# Side-chain swaps in a minibinder against a Corynebacterium DUF4352 domain-containing protein

Target sequence: MTVHVRTRRTAALVGALTATSLLVACADGDTVDQVSPGGELSVTTSETPTAAAEDIDPVRPEEITGPVEDPGLGVTWHFQGTRAGNYGGTVVTVAVTNENEEPLDPEAIGEPSLRYALGGDQEEAPLFETELPEGAPPLQVPLDRPLGVGATTNLHFTFEVSRPNLYDAEFEIGNVIWDGNLVI

Starting binder, 89 residues: NEEIFQMQYDKVESLLEKYKDNKRVMDILDDAYDQIESLYDKGELTRKNVGKVMVDIALKNPGLDDDIAENVFFVIYFLARKFEKLLQQ

Co-folded model of the target and the binder:
Amino acid sequence: MTVHVRTRRTAALVGALTATSLLVACADGDTVDQVSPGGELSVTTSETPTAAAEDIDPVRPEEITGPVEDPGLGVTWHFQGTRAGNYGGTVVTVAVTNENEEPLDPEAIGEPSLRYALGGDQEEAPLFETELPEGAPPLQVPLDRPLGVGATTNLHFTFEVSRPNLYDAEFEIGNVIWDGNLVI
Amino acid sequence: NEEIFQMQYDKVESLLEKYKDNKRVMDILDDAYDQIESLYDKGELTRKNVGKVMVDIALKNPGLDDDIAENVFFVIYFLARKFEKLLQQ
Repeated sequence: MTVHVRTRRTAALVGALTATSLLVACADGDTVDQVSPGGELSVTTSETPTAAAEDIDPVRPEEITGPVEDPGLGVTWHFQGTRAGNYGGTVVTVAVTNENEEPLDPEAIGEPSLRYALGGDQEEAPLFETELPEGAPPLQVPLDRPLGVGATTNLHFTFEVSRPNLYDAEFEIGNVIWDGNLVI
Repeated sequence: NEEIFQMQYDKVESLLEKYKDNKRVMDILDDAYDQIESLYDKGELTRKNVGKVMVDIALKNPGLDDDIAENVFFVIYFLARKFEKLLQQ
């Protein structure tokens, strides 16, 4: 039998857990060095009006589905759902409508975040970043151009988490946090 | 957290029992284990490289039912987490 040495492969090895106490270790000083430039910046007059953004306390809708107003950005959000990514992870889709009287700058929206809980603690799922085969759809589809007045578009974000873990999760973008069962 | 890890472990055990007679799925999981173990042995177990394993498994196994594919990816994430805990010892 040519495979006897390999009989202890994967399926048998998953069954063991080693309980090991954690020690606090890390203080690697990653926070080094914000290079402060010595130069002075010229102030120029803004030429093109865009919608103003304001930091506000987060809006937490009671229902995950349905329109949610974000008065800090002057937009309406609509959580569209989650799906398993083609290459793993979870894709979160939201719609955004610009309710301002001026175009919305992509930079006003910022990055989303996703946190999830099992057993009372929260863990953050980072954005899924890996190289994809040529021609594959992108993992992240943020707003990439000004959103016209009254216009609606869909945004898609893929996170490093399996979708079933989102039974008790928080997705945040702009000034809105959707909190609850995101397996919808 | 050890409670979260235990819950994930229990789900993986349930999935292994569910698929124990599905040779295709068990072969996929063996391939994933070998790739994650190889990354661990080489000191290359990073989030980016786990992502490459996910992509490789997806490309080599087209046409899986969506629920099976989702469960396979759950196991791969768990394997990466398991080996990461060994690195912290």

The site included the target's N-terminal stretch around R9 to L17, a patch around Y87, the segment from L118 to P133, and E160 to N165. All structures and binding outcomes here were computed, and none was measured in an experiment.

## E to F at position 70

In binder helix 4, E70 rested against target P164. The mutant ranked far worse than the starting design. It could not be placed reliably, perhaps because a bulky ring suited this spot near target R163 less well than an acid.

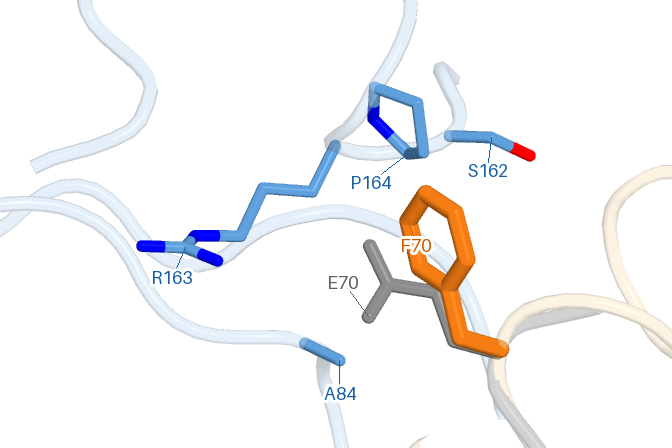
E to F at position 70, overlaid on the earlier pose, with the old side chain gray, the new one orange and target A84, S162, R163 and P164 blue. In every panel, a dashed line is a polar contact in that particular model; the discussion ignores those that don't recur across predictions.

## V to L at position 55

V55, in binder helix 3, lay against target Y87. Leucine underperformed badly in silico. No dependable pose emerged, suggesting that a longer hydrophobic side chain fitted poorly beside the tyrosine.

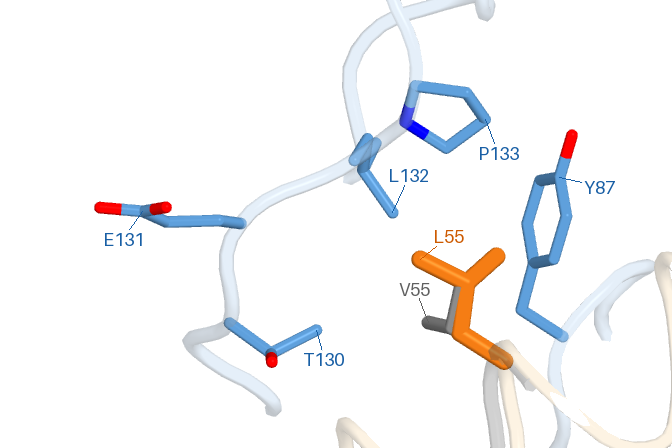
V to L at position 55, overlaid on the earlier pose, beside target Y87 and T130 to P133.

## F to M at position 73

F73, in helix 4, covered target Y87 and G88. This mutant scored far below the starting design. Its placement was uncertain; flexible methionine may be a poor substitute for a flat ring on that surface.

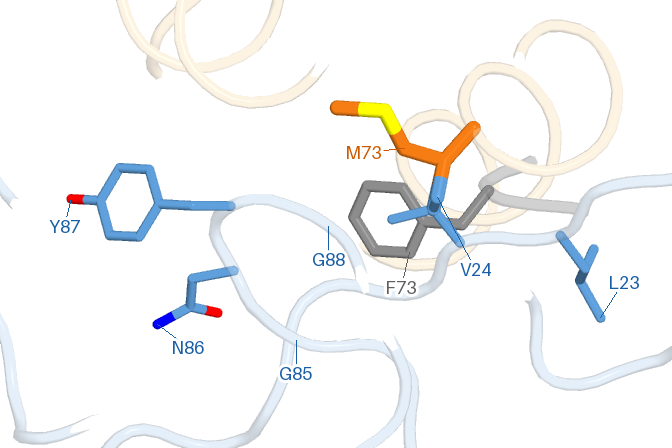
F to M at position 73, near target N86, Y87 and G88.

## G to R at position 51

G51, in helix 3, only grazed target F128 and T130. With arginine, the modelled interface deteriorated sharply. The binder had no well-defined pose, possibly because the long side chain crowded the loop.

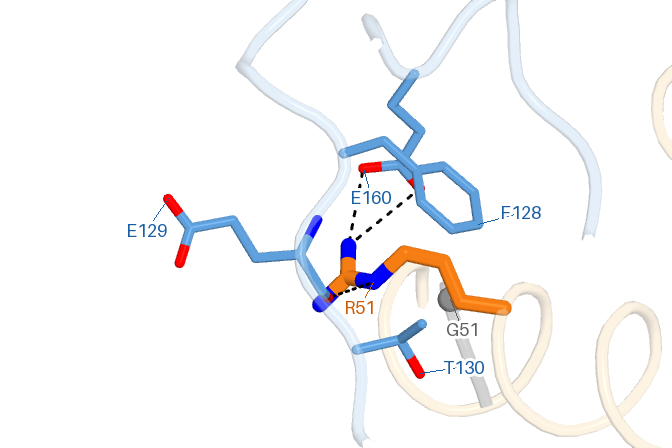
G to R at position 51, near target F128, E129, T130 and E160.

## L to A at position 29

L29, in helix 2, had no lasting contact with the target. The mutant ranked worse. Alanine made no contact either, but hydrogen bonds from binder N1 to target D121 and from binder R47 to the target's L127 backbone disappeared. Leucine may have supported the binder's own fold.

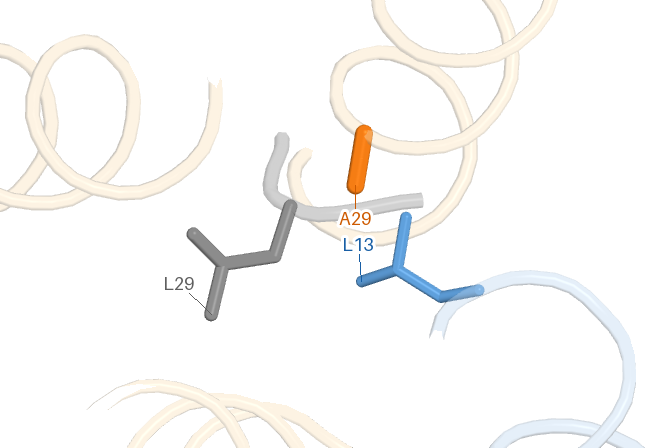
L to A at position 29, near target L13.

## R to L at position 81

R81, in helix 4, formed a salt bridge with target E123. The mutant was predicted to bind more weakly. Leucine lost touch with the target, and the missing charge pair was the likely cost. The binder shifted, pairing its E70 with target R163 but losing the same hydrogen bonds as the previous mutant.

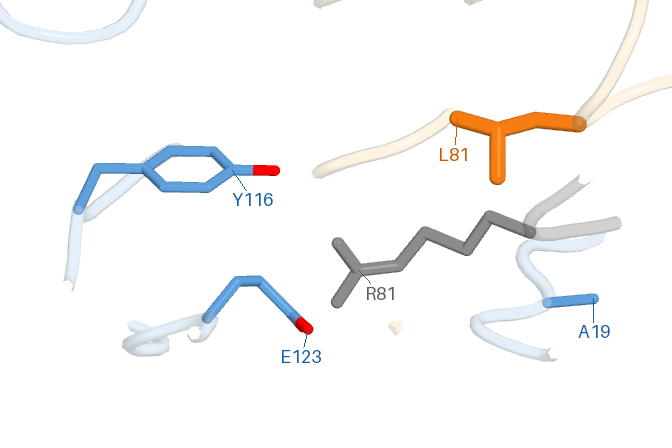
R to L at position 81, near target A19, Y116 and E123.

## F to A at position 74

F74, in helix 4, pressed against target S162. Alanine outperformed the starting design in silico, making this the best design so far. It only brushed S162, and the binder moved, giving up its N1 bond to target D121 and its Y33 contact with target L13. Removing a large ring from a polar surface may have let the helix settle better.

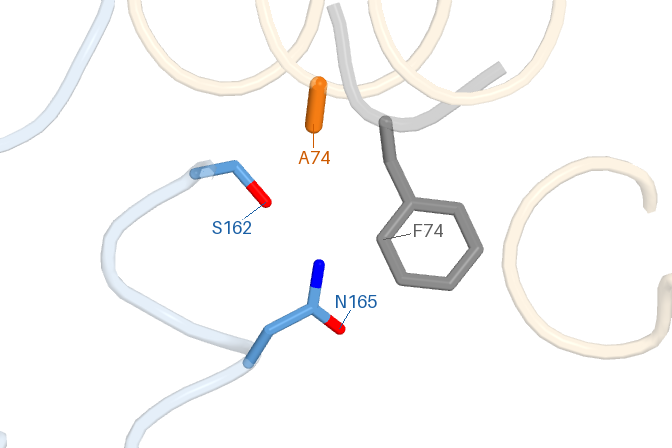
F to A at position 74, near target S162 and N165.

## G to N at position 51 and L to V at position 59

In helix 3, G51 skimmed target F128 and T130, while L59 leaned on Y87 and P133. The double mutant scored above the best design so far, and both swaps were kept.

Binder N51 lay against target F128 and hydrogen-bonded to E160 and the E129 backbone, while binder V59 retained only Y87. In the shifted pose, binder Q8 bonded to target N165, and binder K48 let go of target T130 and E131. A short amide plausibly suited the loop's polar groups, though neither swap was tested alone.

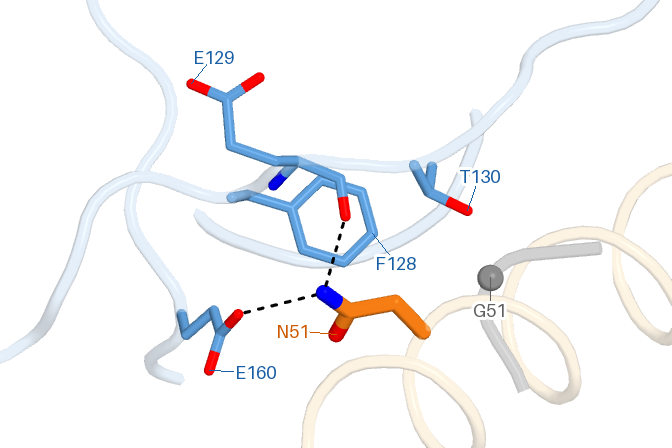
G to N at position 51, near target F128, E129, T130 and E160.

## E to Q at position 13 and E to Q at position 84

E13, in helix 1, touched target V14, and E84, in helix 4, just reached V24 and A25. The ranking was essentially unchanged, so neither swap was kept. Binder Q13 still met V14, while Q84 had no stable partner. Contacts elsewhere were traded, and neither charge appeared essential.

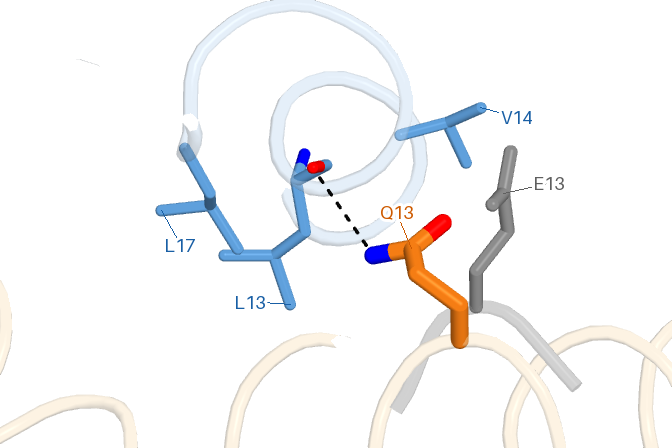
E to Q at position 13, near target L13, V14 and L17.

## M to K at position 7

M7, in helix 1, made no persistent target contact. The mutant scored about level with the best design so far and was set aside. Lysine also stayed clear of the target, which probably explains the tolerance.

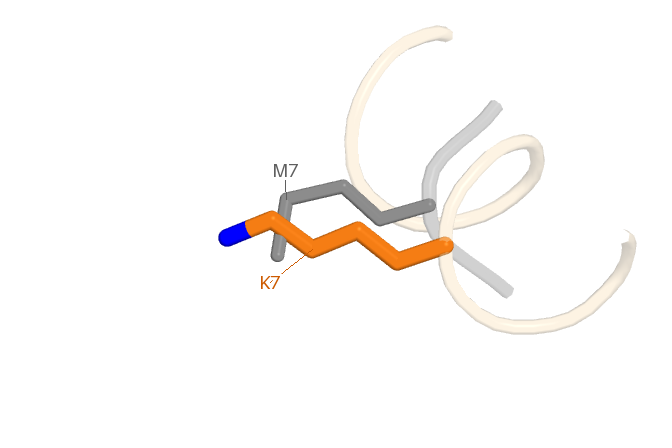
M to K at position 7, with no target residue close enough to draw.

## V to I at position 75

V75, in helix 4, did not engage the target consistently. Isoleucine performed about equally in silico and was not retained. It made no contact itself, although the pose moved: binder K82 bonded to the target's A12 backbone, while contacts with target V14 and R6 were lost.

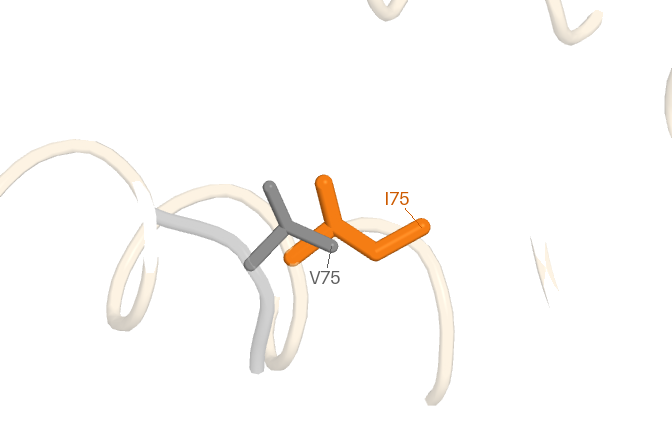
V to I at position 75, with no target residue within drawing range.

## K to I at position 11

K11, in helix 1, lay at the edge of contact with target P164. The modelled interface improved greatly, and the mutant became the best design so far.

Isoleucine was just as marginal at P164, so its own contacts did not explain the gain. Binder N1, however, now lay against target D121 and hydrogen-bonded to its backbone and to E123, while some contacts with target V14 and R6 lapsed. A hydrophobic residue may have helped seat helix 1.

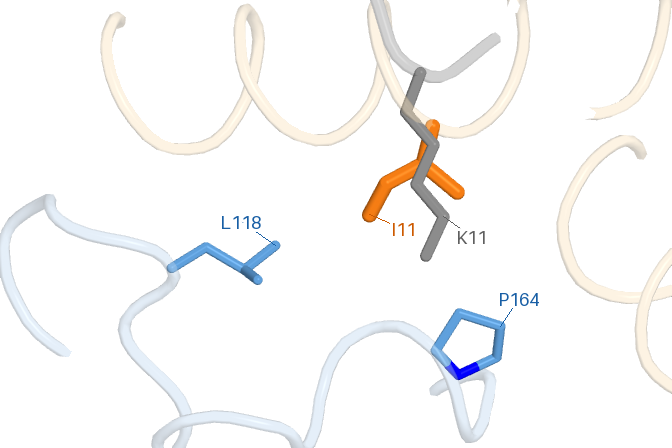
K to I at position 11, near target L118 and P164.

## M to Q at position 26 and N to Q at position 51

M26, in helix 2, rested on target R6, and binder N51 held target F128, E129 and E160. The pair ranked far below the best design so far. Binder Q26 left R6. Q51 reached the target's T130 backbone but lost E160, and binder N1 released target D121 and E123. The longer amide may have fitted less well, but either swap could have been responsible.

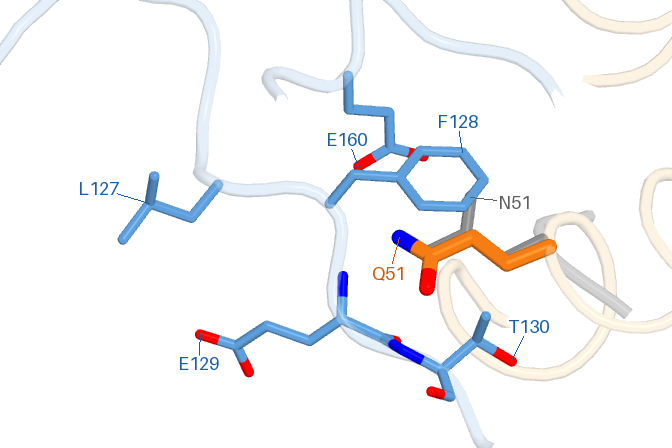
N to Q at position 51, near target L127 to T130 and E160.

## Y to M at position 9 and N to W at position 51

Y9, in helix 1, touched target V14 and hydrogen-bonded to its backbone; binder N51 bonded to target E129 and E160. This mutant was predicted to bind much more weakly. Binder M9 lost V14, and W51 spread from target G88 to F128 and V161 without asparagine's hydrogen bonds. The pose shifted, moving binder N1 to target G119. Broader packing apparently could not replace the polar contacts, although the two swaps were not separated.

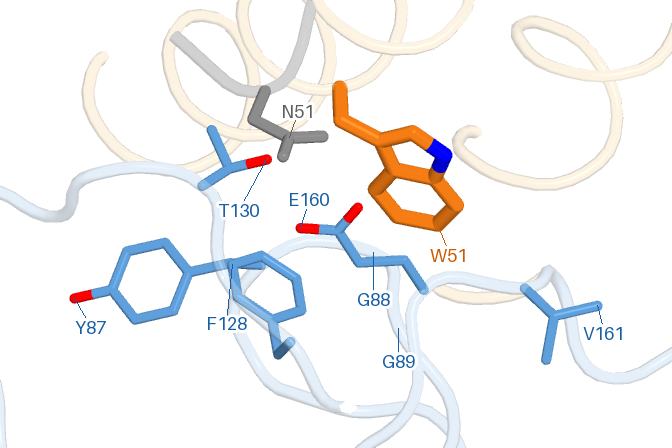
N to W at position 51, near target G88, G89, F128, T130, E160 and V161.

## D to E at position 30 and R to N at position 47

D30, in helix 2, met target R9, while R47, in helix 3, lay on target P126 and formed a salt bridge with E160. The mutant underperformed heavily in silico. Binder E30 paired with target R6, and N47 hydrogen-bonded to E160 but lost P126. The binder shifted, and its N1 left target D121 and E123. Losing arginine's charge and reach was one plausible cause.

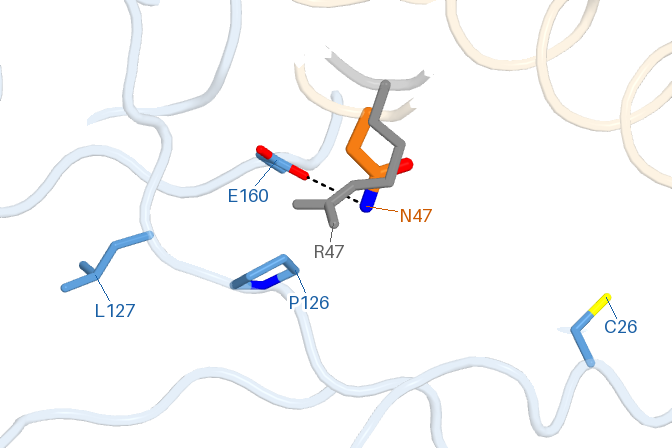
R to N at position 47, near target C26, P126, L127 and E160.

## L to W at position 86 and Q to K at position 88

At the end of helix 4, L86 grazed target L17, and Q88 grazed T20 to L22. Together the swaps scored far below the best design so far. Neither new residue held the target, the pose moved, and binder N1 again lost target D121 and E123. The slight local changes did not explain so large a drop.

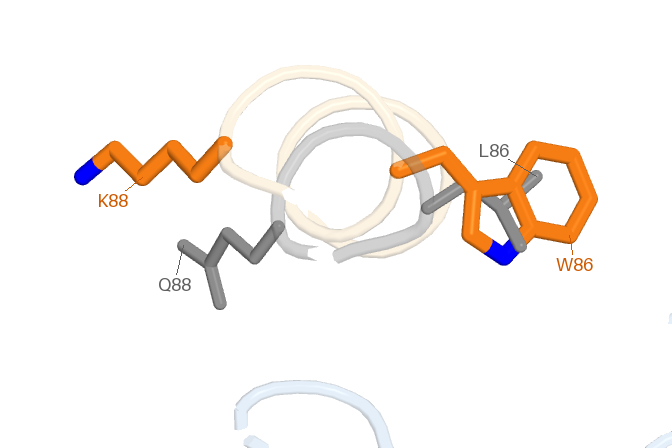
Q to K at position 88 and L to W at position 86, with the old binder overlaid on the new pose and no target residue near enough to draw.

## E to A at position 2 and Q to I at position 88

E2, in helix 1, lightly touched target A19 and T20, as binder Q88 did T20 to L22. The modelled interface deteriorated markedly. Binder A2 made no stable contact, while I88 met target V24. The shifted binder gained hydrophobic contacts but lost its N1 hold on target D121 and E123, perhaps a poor exchange.

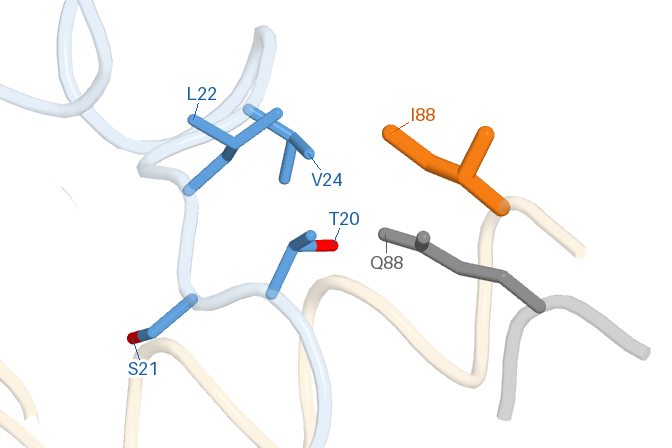
Q to I at position 88, near target T20, S21, L22 and V24.

## The resulting design

The overall best design carried K to I at position 11, G to N at position 51, L to V at position 59 and F to A at position 74. It ranked far better than the start, with a confidently predicted interface.

Final sequence: NEEIFQMQYDIVESLLEKYKDNKRVMDILDDAYDQIESLYDKGELTRKNVNKVMVDIAVKNPGLDDDIAENVFAVIYFLARKFEKLLQQ

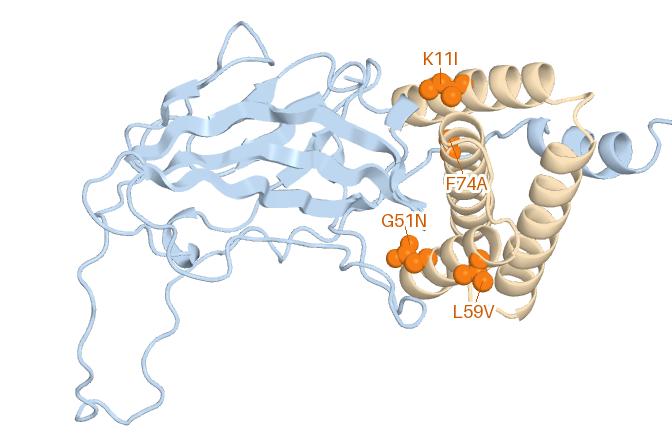
The whole final complex, with the target pale blue, the binder pale orange and the changed side chains as orange spheres.

## What this target wants from a binder

Around target Y87, the predictions favored a compact valine at binder position 55 and an aromatic ring at 73. They favored complementary charges nearby: binder E70 by target R163, R81 by E123 and, less certainly, R47 by E160. Binder Y77 against target G89 and binder D34 and E37 against target R9 also contributed contacts but were never varied.

The predictions also preferred alanine over phenylalanine at binder position 74, isoleucine over lysine at 11 and leucine over alanine at 29. Position 51 seemed to suit a short amide, although asparagine arrived together with V59. Binder N1's hold on target D121 and E123 accompanied the top ranking, without being shown to cause it.

On this computed evidence, avoid long or bulky residues at 51, lengthening 55, losing the ring at 73, and hydrophobic replacements at 70 or 81. Extra contacts alone did not guarantee a better prediction.